Biochemist: The target is the chemotaxis protein CheY from Campylobacterales.

Target sequence: MRILIADDEKELLELLRMSLEDEWIVDTASDVEEAKGHLDAFHYAVVILDRTFHGMDRVKELIAYAKAKNAGTAVLVLSALGGVDDKVEGFGFGADDYLEKPFDIKELRARIVALSRRFGIRRFMIEGIEIDPESESLTRGGEPIVLSKNEHALFFYLLSKAPQIVAREEILDALYDNPQNITSNAIDELVARIRKKLDPKVIKTVKTRGYVIENRL

Starting minibinder: MSKEEIRELALEHFNAFFRVDQIILELGKKYPGLSDEELEAIKRRMRKIEFLKAKRLYRIAKQ

Modelled complex:
Amino acid sequence: MRILIADDEKELLELLRMSLEDEWIVDTASDVEEAKGHLDAFHYAVVILDRTFHGMDRVKELIAYAKAKNAGTAVLVLSALGGVDDKVEGFGFGADDYLEKPFDIKELRARIVALSRRFGIRRFMIEGIEIDPESESLTRGGEPIVLSKNEHALFFYLLSKAPQIVAREEILDALYDNPQNITSNAIDELVARIRKKLDPKVIKTVKTRGYVIENRL
Amino acid sequence: MSKEEIRELALEHFNAFFRVDQIILELGKKYPGLSDEELEAIKRRMRKIEFLKAKRLYRIAKQ
């Protein structure tokens, strides 16, 4: 699961990244264009945004941009101490939660977890394929893509683990009741068929380690 | 110290980084003769100290 932190204070960004990167993939942005570049490249469960980041109009713009890229993306706004009117405005711009500075990092973590659970990735695109994780449907240009039972199970298992690398042995154990009767080559053949039906870049091979979906736009 | 204990110590300095802002606000109220420039210089120095401590501890916790 991936989060984005946008704040023009570089030391705060580095501390936040260091404190959170054991639990999440953390991208940081110190200006609006960098933040948009990240939102163009990846799906984020949570975007953490400083209330005064490059001015109020730019904050409103970024919230709208993040929501337009993925309606399931949650936005957490960091506000200054005593900013009651800022809280009201933040919700009016479509923010999902706020957190007053100064804050304890444990409180920030708890809000990220809660937001991720409420707003998790509902629908997104990988390599031009629209994916609905709830219905487990796949479309390209509005046309459904049909996977076999085992192809479907494999793809959505890798998606549920993204961006973690999943070993062939773990895939066998997850997909089959009696995995000792199935060779690891069966997984490679399933991946090849998925790539042919979807796109060659949708699943990455990590030599000697297994397979990964990198959760890219 | 375990890696988890080192991470908890780093979190203490992360929280101290934020407390500097409040300390400077209170210092400015108590000593109105201090200019905004002087307060900002003190704030920046104190924040840098807590930042470097936290950063070093996070690095140690990772290897």

Structural biologist: All the structures and outcomes here are computed predictions, untested by experiment.

Biochemist: What do R7A, Q22N and R47G do together?

Structural biologist: The predicted effect is negative, so the starting design remains the incumbent. On binder helix 1, Arg7 forms a salt bridge with target Asp22, and Gln22 grazes target Leu81. On helix 2, Arg47 pairs with target Glu9. Removing both arginines may cost those attractions, but the variant cannot be placed reliably.

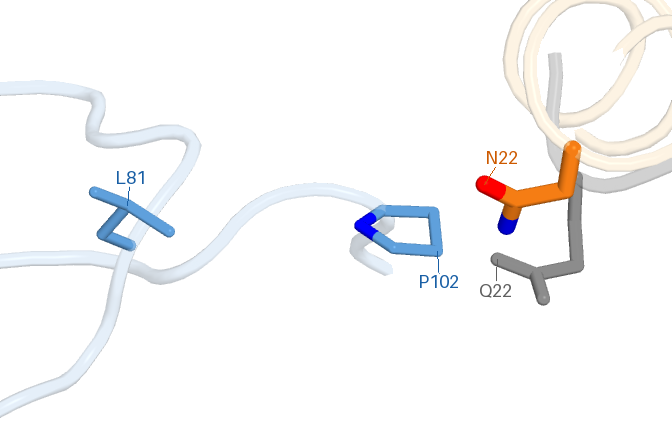
Q22N near target Leu81 and Pro102, with the old side chain gray, the new one orange and target residues blue. Throughout, dashed lines are the polar contacts of just the one model drawn; a bond that most other predictions lack is treated as absent in the text.

Biochemist: And F51N alone?

Structural biologist: It is expected to reduce affinity. Binder Phe51, on helix 2, lies against target Glu11, Glu14 and Leu15. This design may depend on the ring's broad surface, though the variant's binding geometry is uncertain.

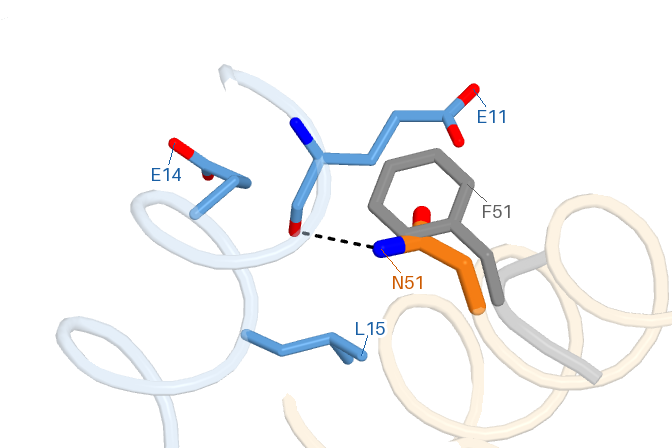
F51N beside target Glu11, Glu14 and Leu15.

Biochemist: What about E8S, F51L and Y58R?

Structural biologist: That variant is expected to be a weaker binder. Besides replacing Phe51, it removes binder Glu8, which pairs with target Lys106, and Tyr58, which covers target Met18 and Ser19. No dependable arrangement emerges, and I cannot single out one substitution.

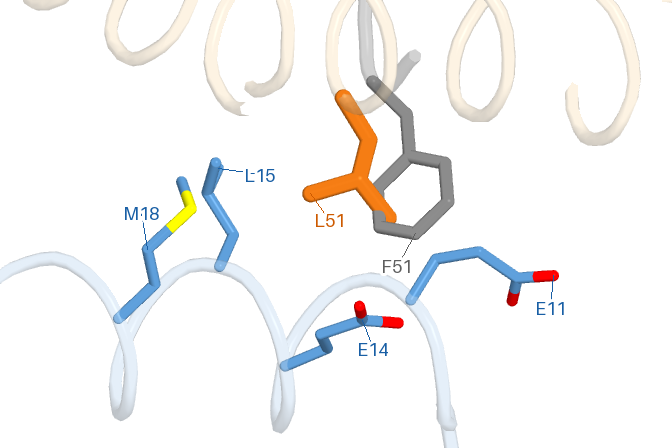
F51L with target Glu11, Glu14, Leu15 and Met18.

Biochemist: How do G28S, K48R and I49V fare?

Structural biologist: Predicted affinity is essentially unchanged, and the incumbent stays. Binder Arg48 keeps the lysine's positive charge and its salt bridge to target Glu11. Positions 28 and 49 make no consistent target contact before or after.

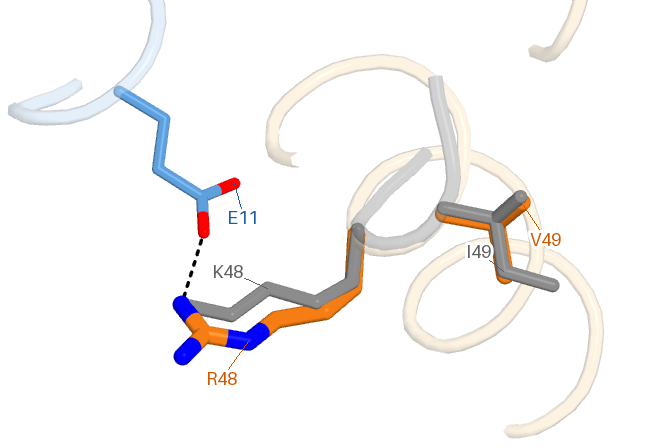
K48R and I49V, shown with target Glu11.

Biochemist: What happens with L11D?

Structural biologist: The predicted effect is strongly positive, and this becomes the incumbent. Binder Leu11, on helix 1, rests against target Ile105 and Lys106. Aspartate still touches Ile105 and adds a salt bridge to target Arg109, suggesting that this basic patch suits an acid. Binder Arg7 also gains a salt bridge to target Glu23 and a hydrogen bond to the target's Ser19 backbone.

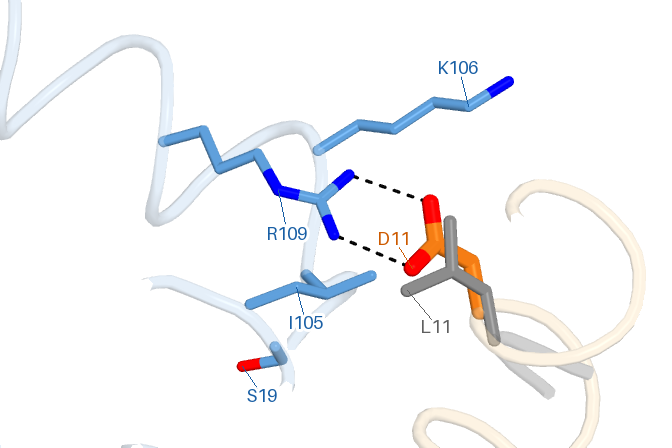
L11D among target Ser19, Ile105, Lys106 and Arg109.

Biochemist: And N15R, R19L and Y58A on that background?

Structural biologist: They are expected to reduce affinity sharply. Binder Asn15 hydrogen-bonds to target Asp104 and the Ile105 backbone, whereas arginine only brushes target Pro102 and Phe103. Binder Ala58 gives up the tyrosine's contacts with target Leu15, Met18 and Ser19. Either loss could matter, while position 19 stays against target Pro102.

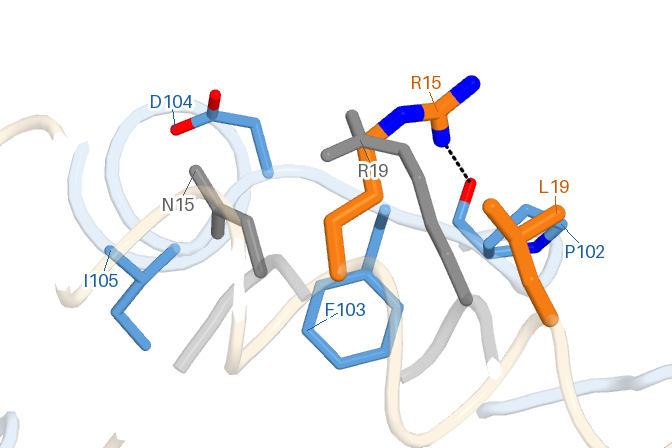
N15R and R19L near target Pro102, Phe103, Asp104 and Ile105.

Biochemist: What does D11E do?

Structural biologist: Its predicted effect is negative. Glutamate keeps the contacts with target Ile105 and Arg109. Elsewhere, binder Phe14 leaves target Ser19, and binder Lys62 gains a salt bridge to target Asp22. These contacts don't clearly explain the decline.

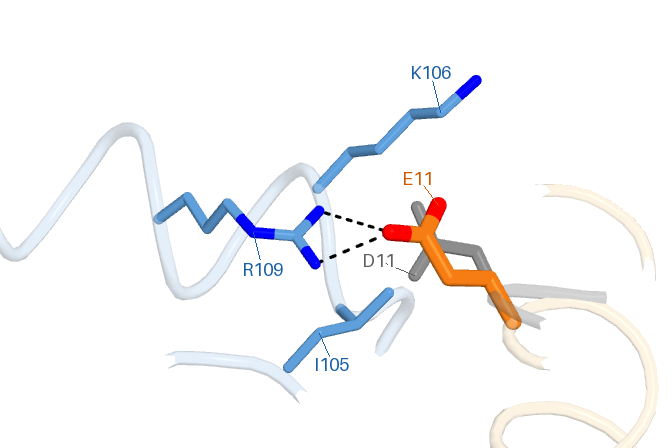
D11E beside target Ile105, Lys106 and Arg109.

Biochemist: How about K55Y?

Structural biologist: The predicted effect is neutral, so Lys55 stays. At this helix 2 position, tyrosine still lies against target Glu14 and Met18 but loses the salt bridge to Glu14. A new pairing of binder Lys62 with target Asp22 may compensate.

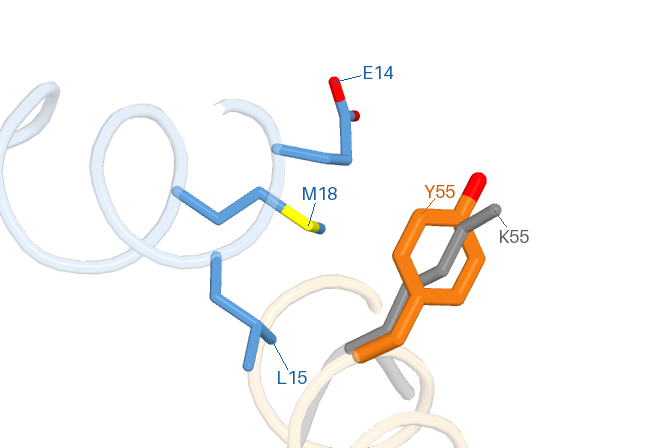
K55Y with target Glu14, Leu15 and Met18.

Biochemist: What comes of F14L, R47K and R59E?

Structural biologist: Together they are expected to enhance affinity, and all three carry forward. Binder Leu14, on helix 1, retains target Leu15 and Ile105 from the phenylalanine's wider set of neighbors. Lys47 preserves the bridge to target Glu9, and Glu59 largely withdraws from target Met18. Binder Asp11 gains a hydrogen bond to target Ser19, and binder Phe17 reaches target Glu9 and Glu11. The helix may settle more comfortably, but no substitution is isolated.

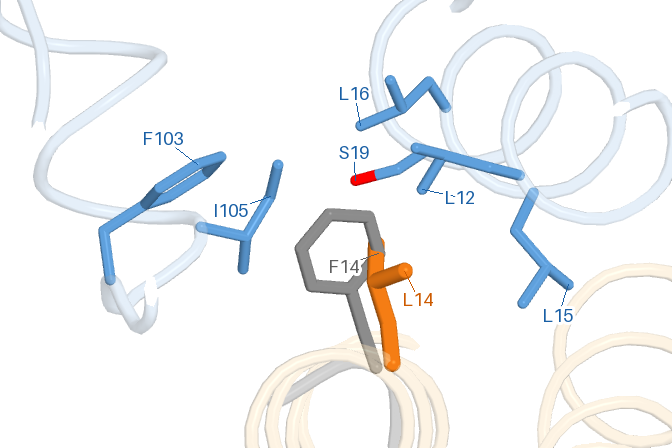
F14L among target Leu12, Leu15, Leu16, Ser19, Phe103 and Ile105.

Biochemist: And F18Y, F51Y and A54E?

Structural biologist: This is expected to be a much weaker binder. Binder Tyr18 keeps target Leu12 and Phe103 and adds Lys101 and Pro102, while Tyr51 adds a hydrogen bond to target Glu14. However, binder Asn15 loses its hydrogen bonds, and Glu54 puts a charge against target Leu15. Burying polar groups against hydrophobic residues may be costly.

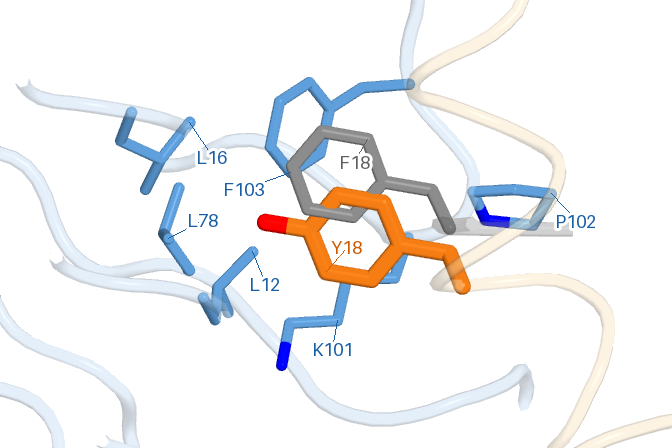
F18Y with target Leu12, Leu16, Leu78, Lys101, Pro102 and Phe103.

Biochemist: What about N15Y, Y58N and K62Y?

Structural biologist: The predicted effect is strongly negative. Binder Tyr15 trades hydrogen bonds for contact with target Pro102 and Phe103. Asn58 keeps only target Met18, and Tyr62 forfeits the salt bridges to target Glu21 and Asp22. Binder Asp11 also loses its polar partners, so the damage is probably spread across both helices.

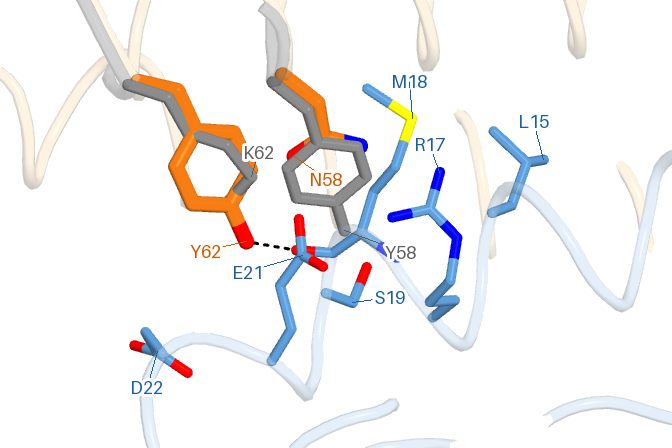
K62Y and Y58N near target Leu15, Arg17, Met18, Ser19, Glu21 and Asp22.

Biochemist: How does D11L compare with the incumbent?

Structural biologist: It is expected to reduce affinity greatly. Leucine still touches target Ile105 but cannot hydrogen-bond to target Ser19 or pair with Arg109. Binder Tyr58 also loses its hydrogen bond to Ser19. This supports the inference that position 11 favors an acid.

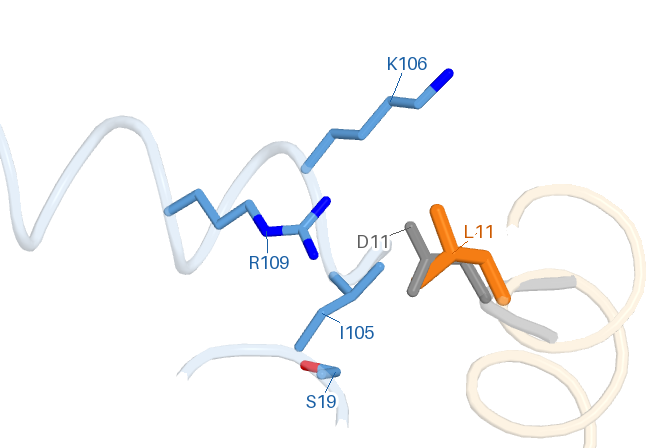
D11L beside target Ser19, Ile105, Lys106 and Arg109.

Biochemist: And D11E on the present incumbent?

Structural biologist: Little change in affinity is predicted, and Asp11 stays. Glutamate loses the hydrogen bond to target Ser19 but keeps target Ile105 and Arg109. Given the leucine result, charge seems to matter more than that hydrogen bond, while the cost of extra length appears to depend on the background.

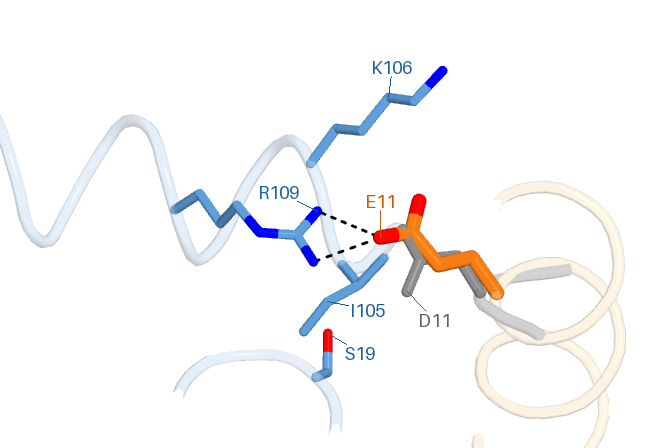
D11E among target Ser19, Ile105, Lys106 and Arg109.

Biochemist: What do N15H, F18M and F51N give?

Structural biologist: The variant is expected to be a stronger binder and becomes the incumbent. Binder His15 rests on target Pro102, giving up the asparagine's hydrogen bonds. Met18 keeps target Leu12 and Phe103 and adds Pro102, while Asn51 retains only target Glu11. Binder Glu8 pairs with target Lys106 and binder Leu14 reaches target Leu16, although binder Lys55 leaves target Glu14.

Flexible methionine may fit the hydrophobic patch well, but the gain belongs to the combination. F51N was unfavorable alone in the starting design, so its cost is either offset or absent here.

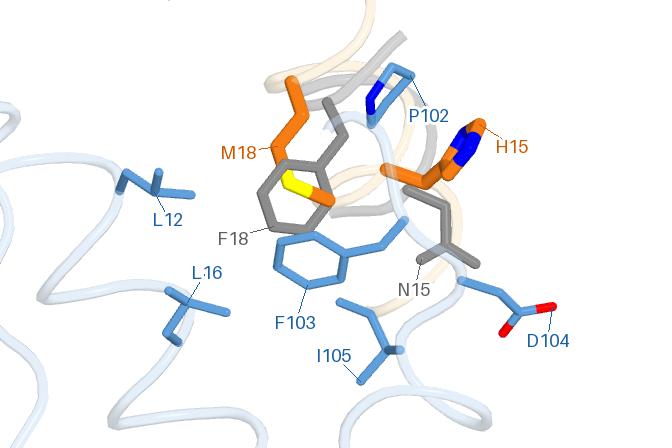
F18M and N15H with target Leu12, Leu16, Pro102, Phe103, Asp104 and Ile105.

Biochemist: How about R19Y, N51H and Y58L?

Structural biologist: Their predicted effect is about neutral, leaving the incumbent in place. Binder position 19 still meets target Pro102. Leu58 keeps target Met18 but loses Leu15 and Ser19, while His51 gains target Leu15 and a hydrogen bond to target Glu14. Binder Lys55 also regains its salt bridge, so gains and losses may cancel.

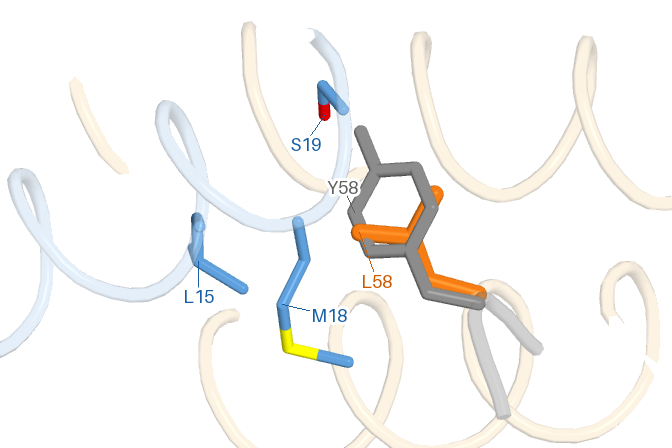
Y58L beside target Leu15, Met18 and Ser19.

Biochemist: And F17Y, M18A and K62W?

Structural biologist: A large reduction in affinity is expected. Binder Ala18 loses target Leu12 and Phe103 and scarcely reaches Pro102, possibly leaving a cavity. Tyr17 keeps the ring's contacts and adds a hydrogen bond to target Glu9. Trp62 replaces the salt bridge to target Glu21 with a hydrogen bond. Binder Arg7 and Glu8 each lose a salt bridge too, so the cause may be shared.

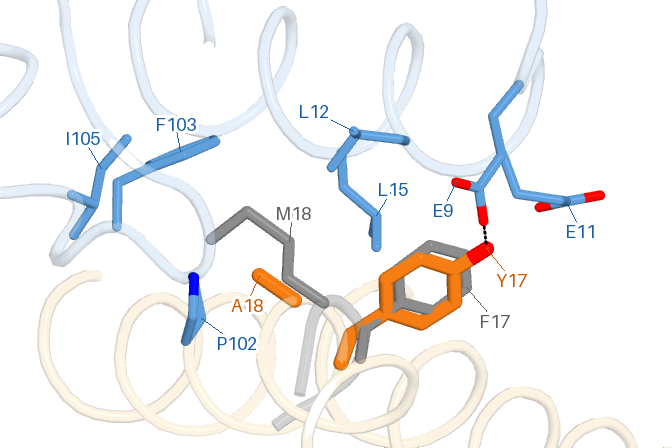
F17Y and M18A near target Glu9, Glu11, Leu12, Leu15, Pro102, Phe103 and Ile105.

Biochemist: What happens with D11M, L14K and H15L?

Structural biologist: The predicted effect is strongly negative. The binder loses the acid facing target Arg109 and the histidine on target Pro102, and gains a charge where Leu14 meets target Leu15, Leu16 and Ile105. Both charge changes plausibly hurt, but the variant's placement is too uncertain to show new contacts.

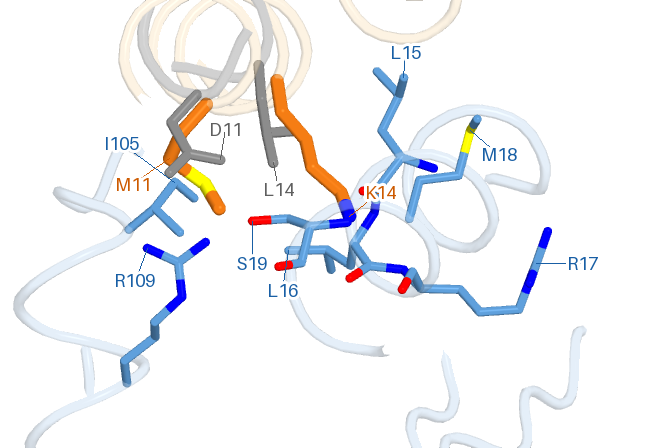
L14K and D11M, overlaid on the incumbent's pose, with target Leu15, Leu16, Ser19, Ile105 and Arg109.

Biochemist: Which design ranks highest overall?

Structural biologist: The one carrying L11D, F14L, N15H, F18M, R47K, F51N and R59E. It is expected to be a much stronger binder than the start, and its interface is predicted with confidence.

Its sequence: MSKEEIRELADEHLHAFMRVDQIILELGKKYPGLSDEELEAIKRRMKKIENLKAKRLYEIAKQ

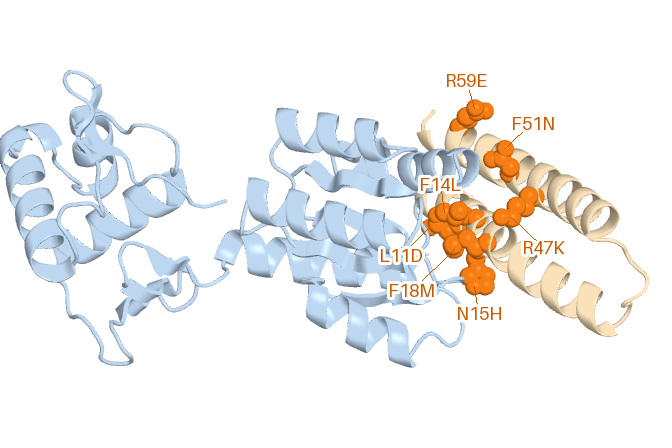
The whole final complex, with the target pale blue, the binder pale orange and side chains that differ from the start as orange spheres.

Biochemist: So what does this target want from a binder?

Structural biologist: Most clearly, the predictions favor an acid at binder position 11, preferably aspartate, facing target Arg109 and Ser19. They also favor hydrophobic side chains along helix 1, where Leu14, Phe17 and Met18 cover target Leu12, Leu15, Leu16, Pro102, Phe103 and Ile105. On helix 2, Tyr58 covers target Leu15, Met18 and Ser19, though leucine is tolerated in one combination.

Around that core, the favored design matches charges: binder Arg7 with target Asp22 and Glu23, Glu8 with target Lys106, Lys47 with target Glu9, and Lys62 with target Glu21. Binder position 15 accommodates histidine or asparagine, and the choice at 51 appears to depend on context.

The predictions argue directly against leucine at binder position 11. Less certainly, because these substitutions come in groups, they disfavor a charge at 14 or 54, alanine at 18 or 58, arginine or tyrosine at 15, and an aromatic ring in place of Lys62.